Q: What is the target, and what does the starting design look like?

A: The target is Gar1, a component of the H/ACA RNA-protein complex, from Methanohalobium. The design is a 67-residue minibinder. All structures and binding outcomes here are computed, not measured.

Target: MKKLGTVSHLSKSRNLIVRMDKLKPSDAFKKAPKINSVVLNKSVKPIGEINDIIGPVSHPYVIINVSRKVTDSELLNYVNERVYIK

Starting design: MSLEEAYEEAKRLFEERVRRGKIPEGMFARILESIKDDEELARVFREALERGEPVISIKFPRAEESQ

Folding the sequences together gives this model.
């Protein structure tokens, strides 16, 4: 289970926005996680899928389509939490 | 800064960069869709563009999709 990043905030469209660790510019394309990868919480439970990776090349953000099984209160609790991919 | 102000400023800076050939038009459209409902992301992009930092969208449209 590999760290994806830390949840920055929830968008109005109910996406989780995950801030990745800083990358060297040469590493951004090589270390980018794959679109549609399943995103896991600390308990190794799926919470959504990667929709896109955007932002500054040196500090990318991941947009996560959240599973409908995740409640709104759970979404708020993810803010500042680490999330993972397999 | 309000959500609308952050979004409009980011959009203006993106449009300028597209005109100058610094950002592909397909990438611009993809990024706008992602930030239109997200003031914090809009600020991140605005600040990056003001500093001249490169920006990215991995879900970059293919040429035939960006007609």
């Amino acid at each position: 289970m590999k760290k994806l990043g830390t949840v920055s905030h929830l968008s109005k469209s109910r996406n989780l926005i995950v801030r990745m660790d800083k990358l060297k510019p040469s590493d951004a394309f090589k270390k980018a996680p794959k679109i549609n990868s399943v995103v896991l919480n600390k308990s190794v439970k799926p919470i959504g899928e990667i929709n896109d990776i955007i932002g500054p090349v040196s500090h990318p953000y991941v947009i996560i389509n959240v599973s409908r099984k995740v409640t709104d209160s759970e979404l708020l609790n993810y803010v500042n939490e680490r999330v993972y991919i397999k | 800064m309000s959500l609308e102000e952050a979004y409009e400023e980011a959009k203006r800076l993106f449009e300028e960069r597209v005109r100058r050939g610094k950002i592909p038009e397909g990438m611009f459209a993809r990024i706008l869709e992602s930030i239109k409902d997200d003031e914090e992301l809009a600020r991140v992009f605005r600040e990056a563009l003001e500093r001249g930092e490169p920006v990215i969208s991995i879900k970059f449209p293919r040429a035939e999709e960006s007609q």

Q: How does it sit?

A: The binder's third helix lays L41, V44, F45 and A48 across target I17, I54, G55, P56 and Y61. Binder residues 54 to 58, a short strand and its flanking loops, form backbone hydrogen bonds with target I53, G55 and V57. Polar contacts border this core, including binder D38 with target H9.

Q: Binder K59, in a loop, hydrogen-bonds with target N51 and D52. Suppose someone swaps in K59R. Would that be an upgrade?

A: No, the prediction is more of a wash. The arginine only grazes target I35 and D52, so the original bonds seem dispensable.

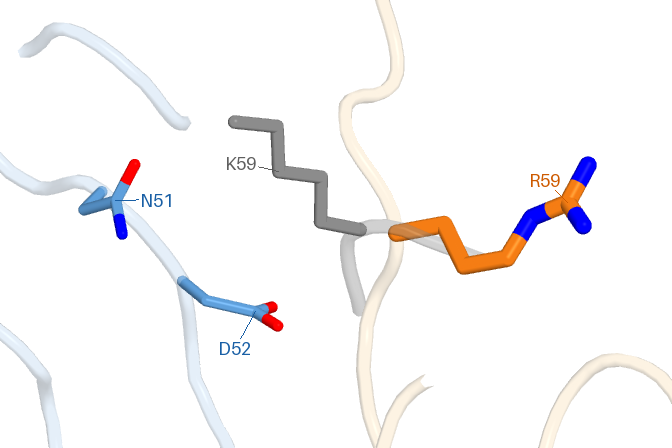
K59R beside target N51 and D52, with the old side chain gray, the new one orange and target residues blue. Only one of the repeated predictions is pictured each time, with dashes for its possible hydrogen bonds; a bond that most other predictions lack is treated as absent in the text.

Q: R62, in the binder's fourth helix, has no steady target contact. Would R62E compromise the hold?

A: Unlikely; the predicted hold stays the same. Glutamate finds no partner either, probably explaining why reversing the charge matters so little.

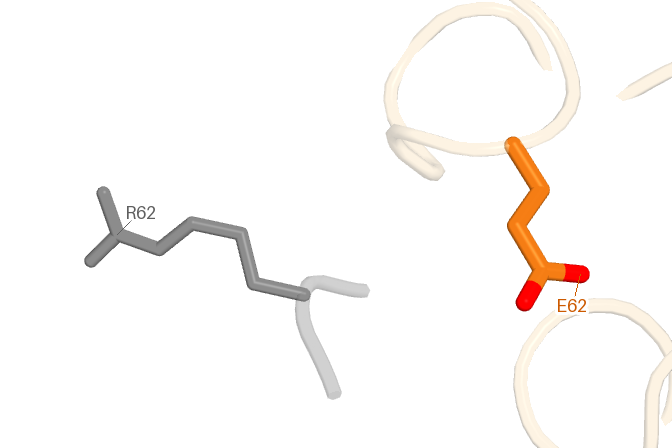
R62E, with the old binder laid onto the new pose and no target residue close enough to draw.

Q: Binder loop residue D37 hydrogen-bonds to target S13, while strand residue I56 lies against target I54 and V57 and pairs with G55. Is the binder improved by D37V/I56L?

A: It appears not; predicted binding is about level. The variant's placement is uncertain, however, so this result is doubtful and its contacts cannot be interpreted.

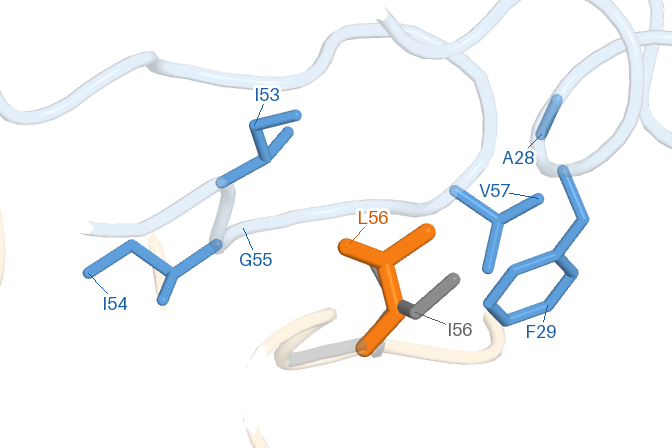
I56L with target F29, I53, I54, G55 and V57.

Q: Binder V55, on the strand, rests on target G55. How does V55I bind compared with the starting design?

A: It is predicted to bind more tightly and becomes the current lead. Isoleucine touches the same glycine. Since glycine has no side chain, a slightly larger hydrophobic group may cover its exposed backbone better.

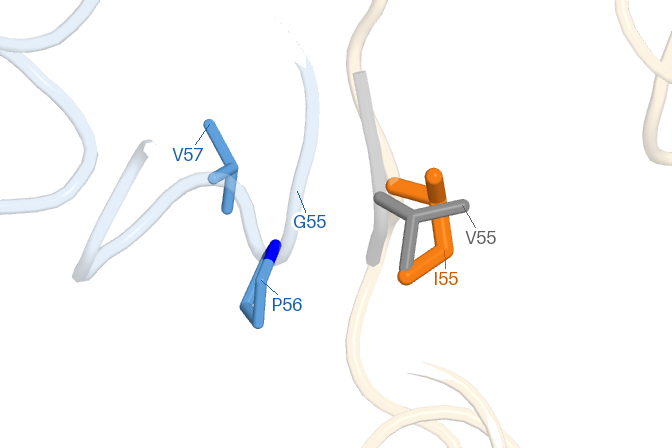
V55I with target G55, P56 and V57.

Q: Binder F45 covers target I54 and G55, and P54 touches target V57 and bonds to its backbone. Does F45I/P54E disrupt association?

A: No, modelled association is unaffected. The smaller isoleucine keeps only target G55, while glutamate preserves the links to V57. New contacts elsewhere, such as binder D37 with target K12, may offset the loss.

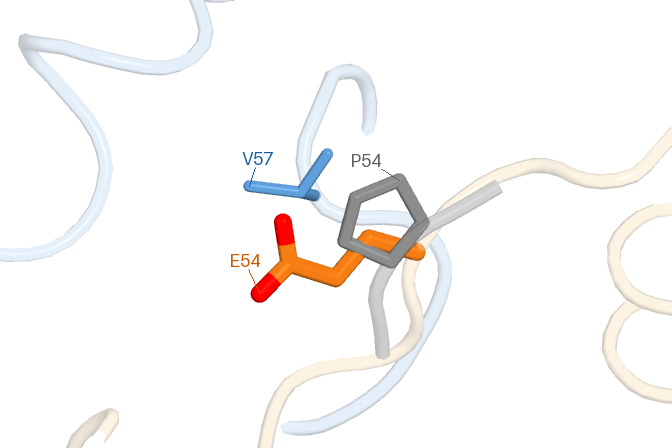
P54E beside target V57.

Q: S34, in the binder's second helix, brushes target I54 and I63. Loop residue I58 nestles among target F29, I35 and I53. Would S34N/I58L be an upgrade?

A: No, the computed result is about even. Asparagine reaches target I54, and leucine keeps the hydrophobic neighbours while adding target A32 and a backbone bond to D52. The site seems to accept either aliphatic shape.

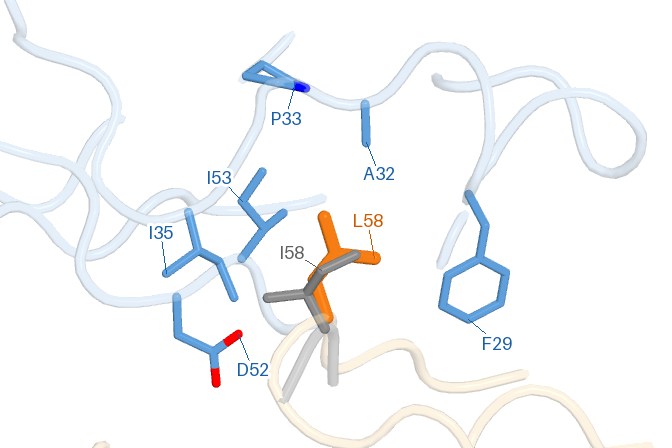
I58L with target F29, A32, I35, D52 and I53.

Q: Binder P54 still has its backbone bond and packing with target V57. Would P54L compromise the hold?

A: Yes, the predicted hold weakens. Leucine barely reaches target G55 and V57, and the backbone bond is gone, suggesting that this end of the strand pairing loosens.

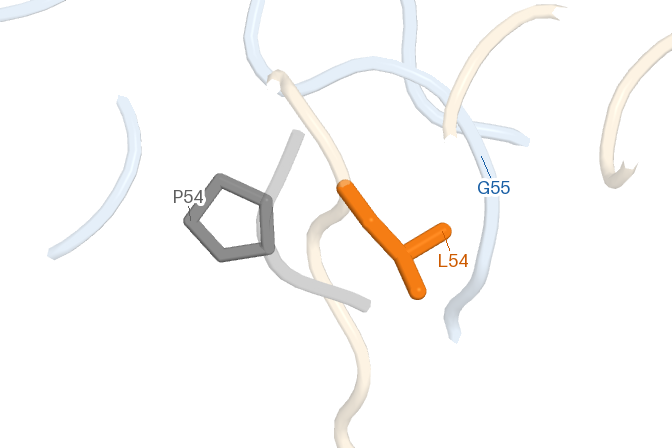
P54L near target G55, with the old binder laid onto the new pose.

Q: With binder P54 against target V57, and I58 against target F29, I35 and I53, is the binder improved by P54E/I58L?

A: It appears not; predicted binding hardly changes. Both replacements keep those contacts. Glutamate again retains the backbone bond that L54 loses, so that bond probably matters more than proline itself.

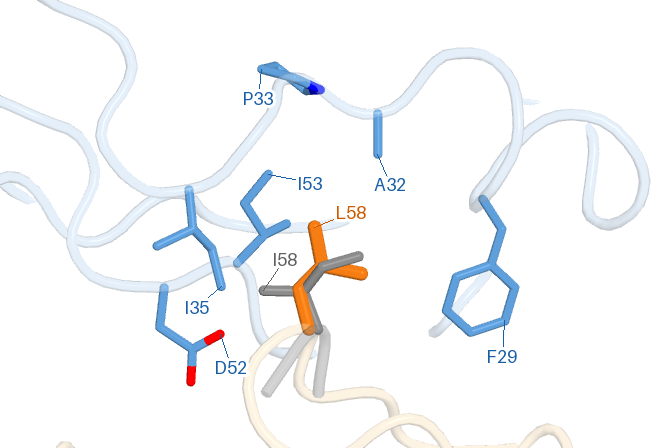
I58L among target F29, A32, I35, D52 and I53.

Q: Binder I56 now contacts target F29, V57 and P60 and pairs with G55. K59 touches target D52 and bonds to the N51 backbone. How does I56F/K59R compare with the current lead?

A: It is predicted to bind more tightly, and both substitutions carry forward. Phenylalanine keeps the pairing and spreads over target A28, F29, I53 and V57, a hydrophobic patch suited to a ring. Arginine forms a salt bridge with target D52 and touches I35. K59R alone is neutral in the first round, which points to F56 or the combination, but F56 is not tested separately.

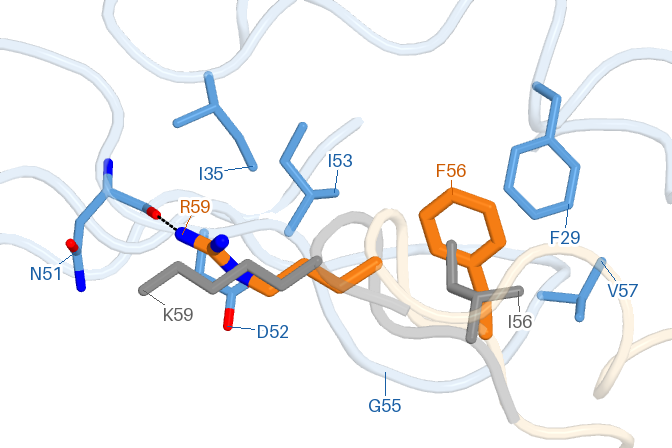
I56F/K59R with target F29, I35, N51, D52, I53 and V57.

Q: Binder A48 sits on target P56, loop residue E53 skims target P56 and S58, and I55 lightly touches target G55 to V57. Does A48R/E53Q/I55Q disrupt association?

A: Yes, predicted association falls sharply, and no reliable pose emerges. A long charged residue replacing alanine, or a polar one on the strand, could spoil close hydrophobic packing, but this round cannot separate the substitutions.

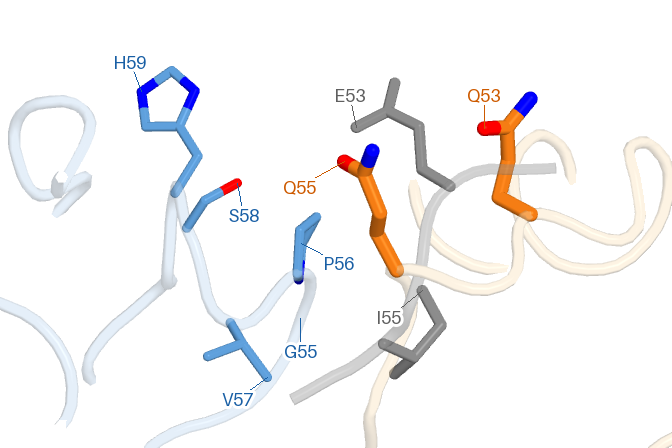
I55Q and E53Q near target G55, P56, V57 and S58.

Q: Binder R62 still lacks a steady partner. Would R62E be an upgrade on this new lead?

A: No, it is again a predicted wash. Glutamate stays unengaged, and a new hydrogen bond between binder E40 and target H9 brings no evident benefit.

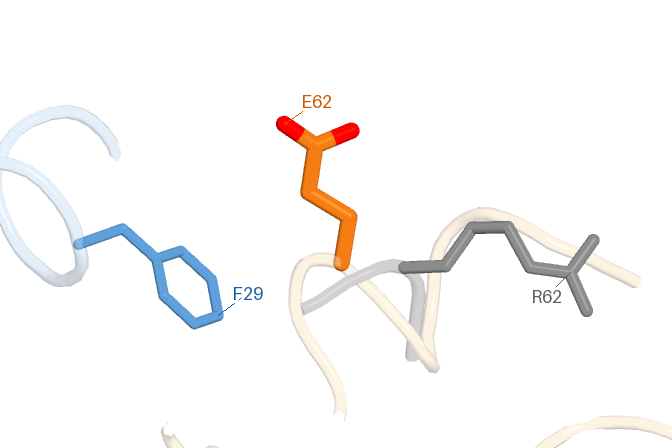
R62E with target F29.

Q: Binder F45 lies over target I54 and G55, and I58 meets target F29, I35 and I53. Would F45M/I58Q compromise the hold?

A: Yes, the modelled hold is weaker. Methionine keeps the phenylalanine's contacts. Glutamine bonds to the target P33 backbone but loses F29. Placing a polar amide among hydrophobic residues is a plausible cost, though methionine may contribute.

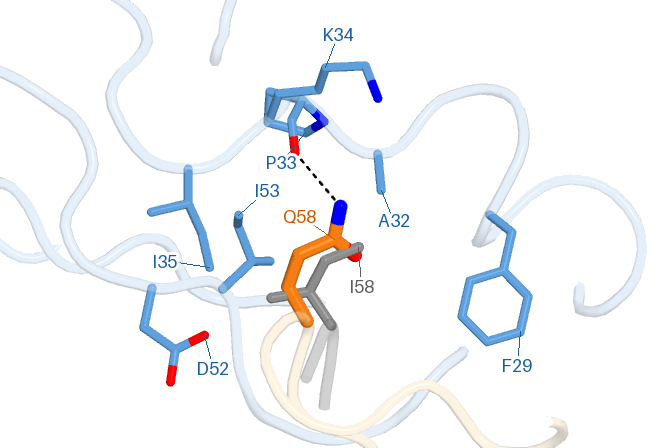
I58Q with target F29, P33, I35 and I53.

Q: L41, on the binder's third helix, presses against target I17 and Y61. Is the binder improved by L41K?

A: It appears not; predicted binding worsens greatly, with no dependable placement on the target. Lysine probably puts a charge into a hydrophobic patch where it cannot stay solvated.

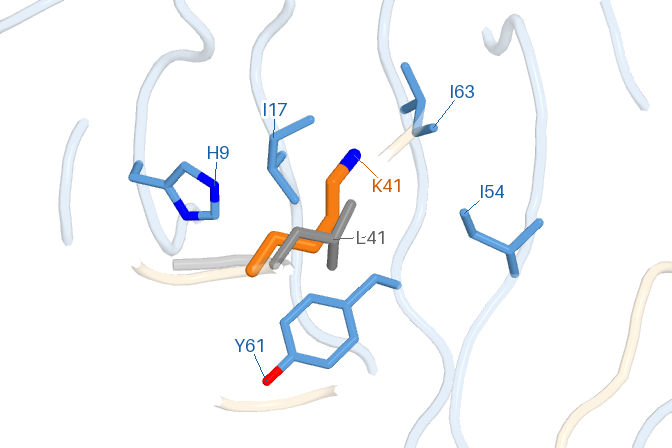
L41K laid onto the earlier design's pose, with target H9, I17, I54, Y61 and I63.

Q: Binder E40, on the third helix, leans on target H9. On the fourth, R62 is unengaged and E64 touches target F29. How does E40I/R62E/E64V compare with the current lead?

A: It is predicted to bind far more tightly and takes over as the current lead. Isoleucine stays on target H9, which binder L41 now joins, and valine meets target V57. Binder E53 also gains contacts with target P56 and V57. E62 remains free and is neutral alone, so replacing interface charges with hydrophobic groups at 40, 64 or both is the likelier cause.

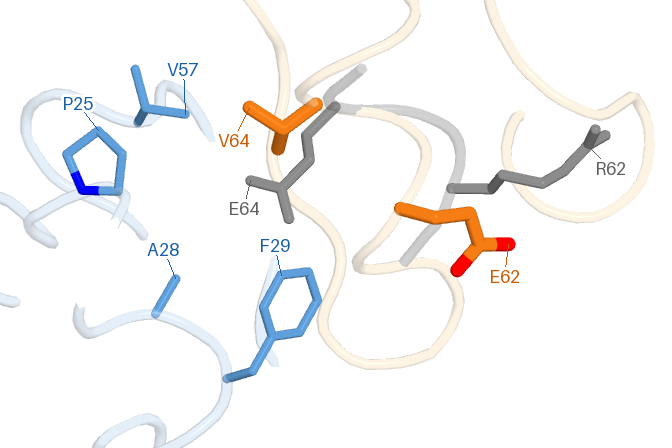
E64V and R62E with target P25, A28, F29 and V57.

Q: Binder I55 rests on target G55, and I58 on target I35 and I53. Does I55V/I58Q disrupt association?

A: Yes, computed association weakens. Valine still touches the glycine, while glutamine gives up target I35 and again bonds to the P33 backbone. Either substitution could be reducing hydrophobic coverage.

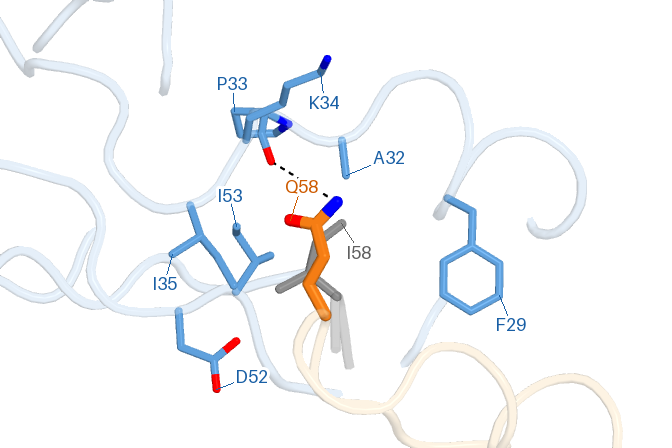
I58Q beside target P33, I35, D52 and I53.

Q: Suppose only I55V is made, at that same contact with target G55. Would that be an upgrade?

A: No, it is a predicted downgrade. The glycine contact survives, but binder I31 leaves target I54 and binder L41 leaves target H9. This agrees with the earlier V55I result: the extra carbon seems to improve the fit. It also means glutamine need not explain the previous round's loss.

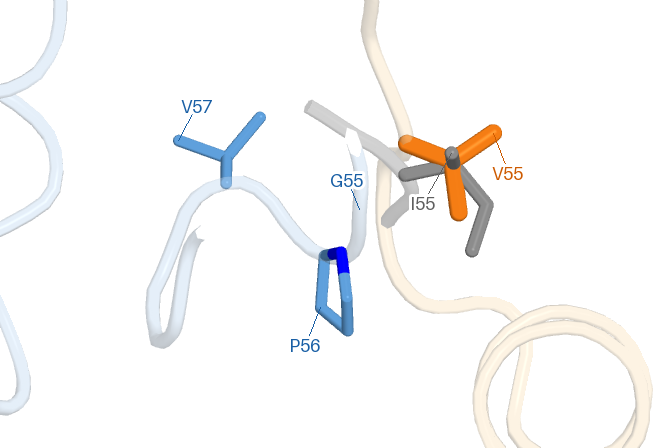
I55V with target G55, P56 and V57.

Q: Binder E53 now lies along target P56 and V57 and hydrogen-bonds with V57 and S58. Would E53Q compromise the hold?

A: Unlikely; the predicted hold stays about the same, although glutamine only brushes target P56 and S58. These loop bonds may be worth little because water competes for them. That makes A48R or I55Q the likelier trouble in the earlier triple substitution.

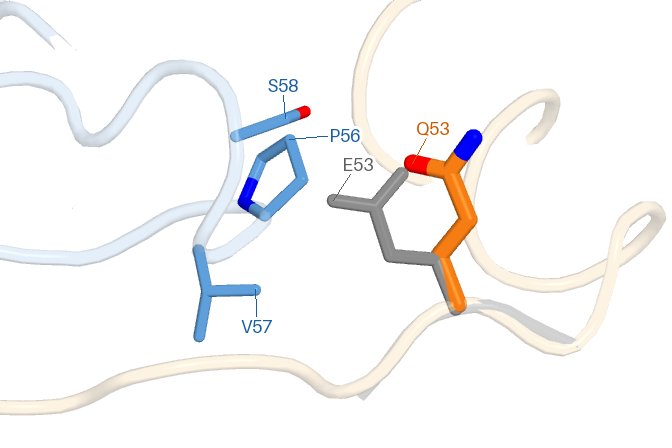
E53Q with target P56, V57 and S58.

Q: Binder F45 still covers target I54 and G55. Is the binder improved by F45W?

A: It appears not; predicted binding is much worse. Tryptophan keeps those contacts and adds target P56 and Y61, so the contacts alone do not explain the drop. Its larger ring may crowd the helix against the target.

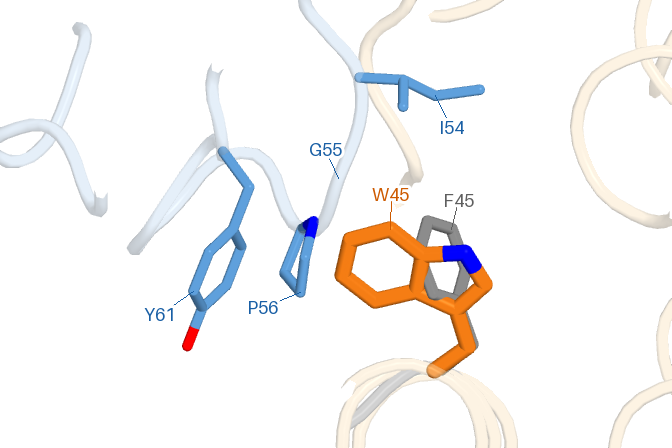
F45W with target I54, G55, P56 and Y61.

Q: Which design is best overall?

A: The one carrying E40I/V55I/I56F/K59R/R62E/E64V. It is predicted to bind far better than the start, with a confidently modelled interface.

Final design: MSLEEAYEEAKRLFEERVRRGKIPEGMFARILESIKDDEILARVFREALERGEPIFSIRFPEAVESQ

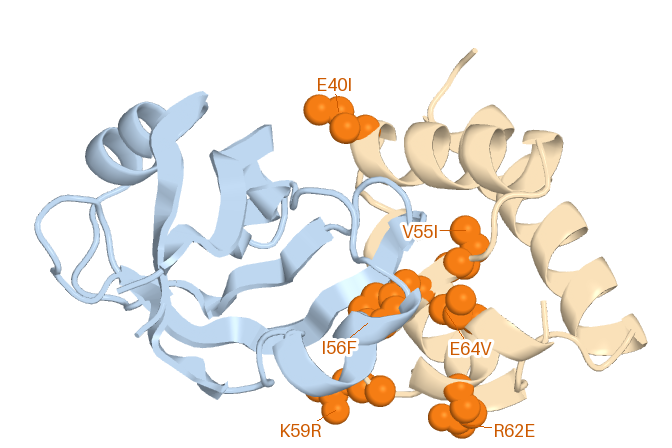
The final complex, with the target pale blue, the binder pale orange and side chains that differ from the start as orange spheres.

Q: What does this target want from a binder?

A: The predictions favor backbone pairing with target I53, G55 and V57, surrounded by well-fitting hydrophobic side chains. On the binder's helix, that means leucine at 41 against target I17 and Y61, and nothing bulkier than phenylalanine at 45, with V44 and the small A48 retained over target P56. Along the strand, they favor isoleucine over valine at 55, isoleucine or leucine at 58, and proline or glutamate at 54.

F56 with R59, and I40 with V64, are favored as groups, with their individual shares unresolved. Binder position 62 tolerates either charge, and 53 accepts glutamine. The predictions argue against lysine at 41, tryptophan at 45 and leucine at 54. Less certainly, since these appear only in combinations, they discourage arginine at 48 and glutamine at 55 or 58.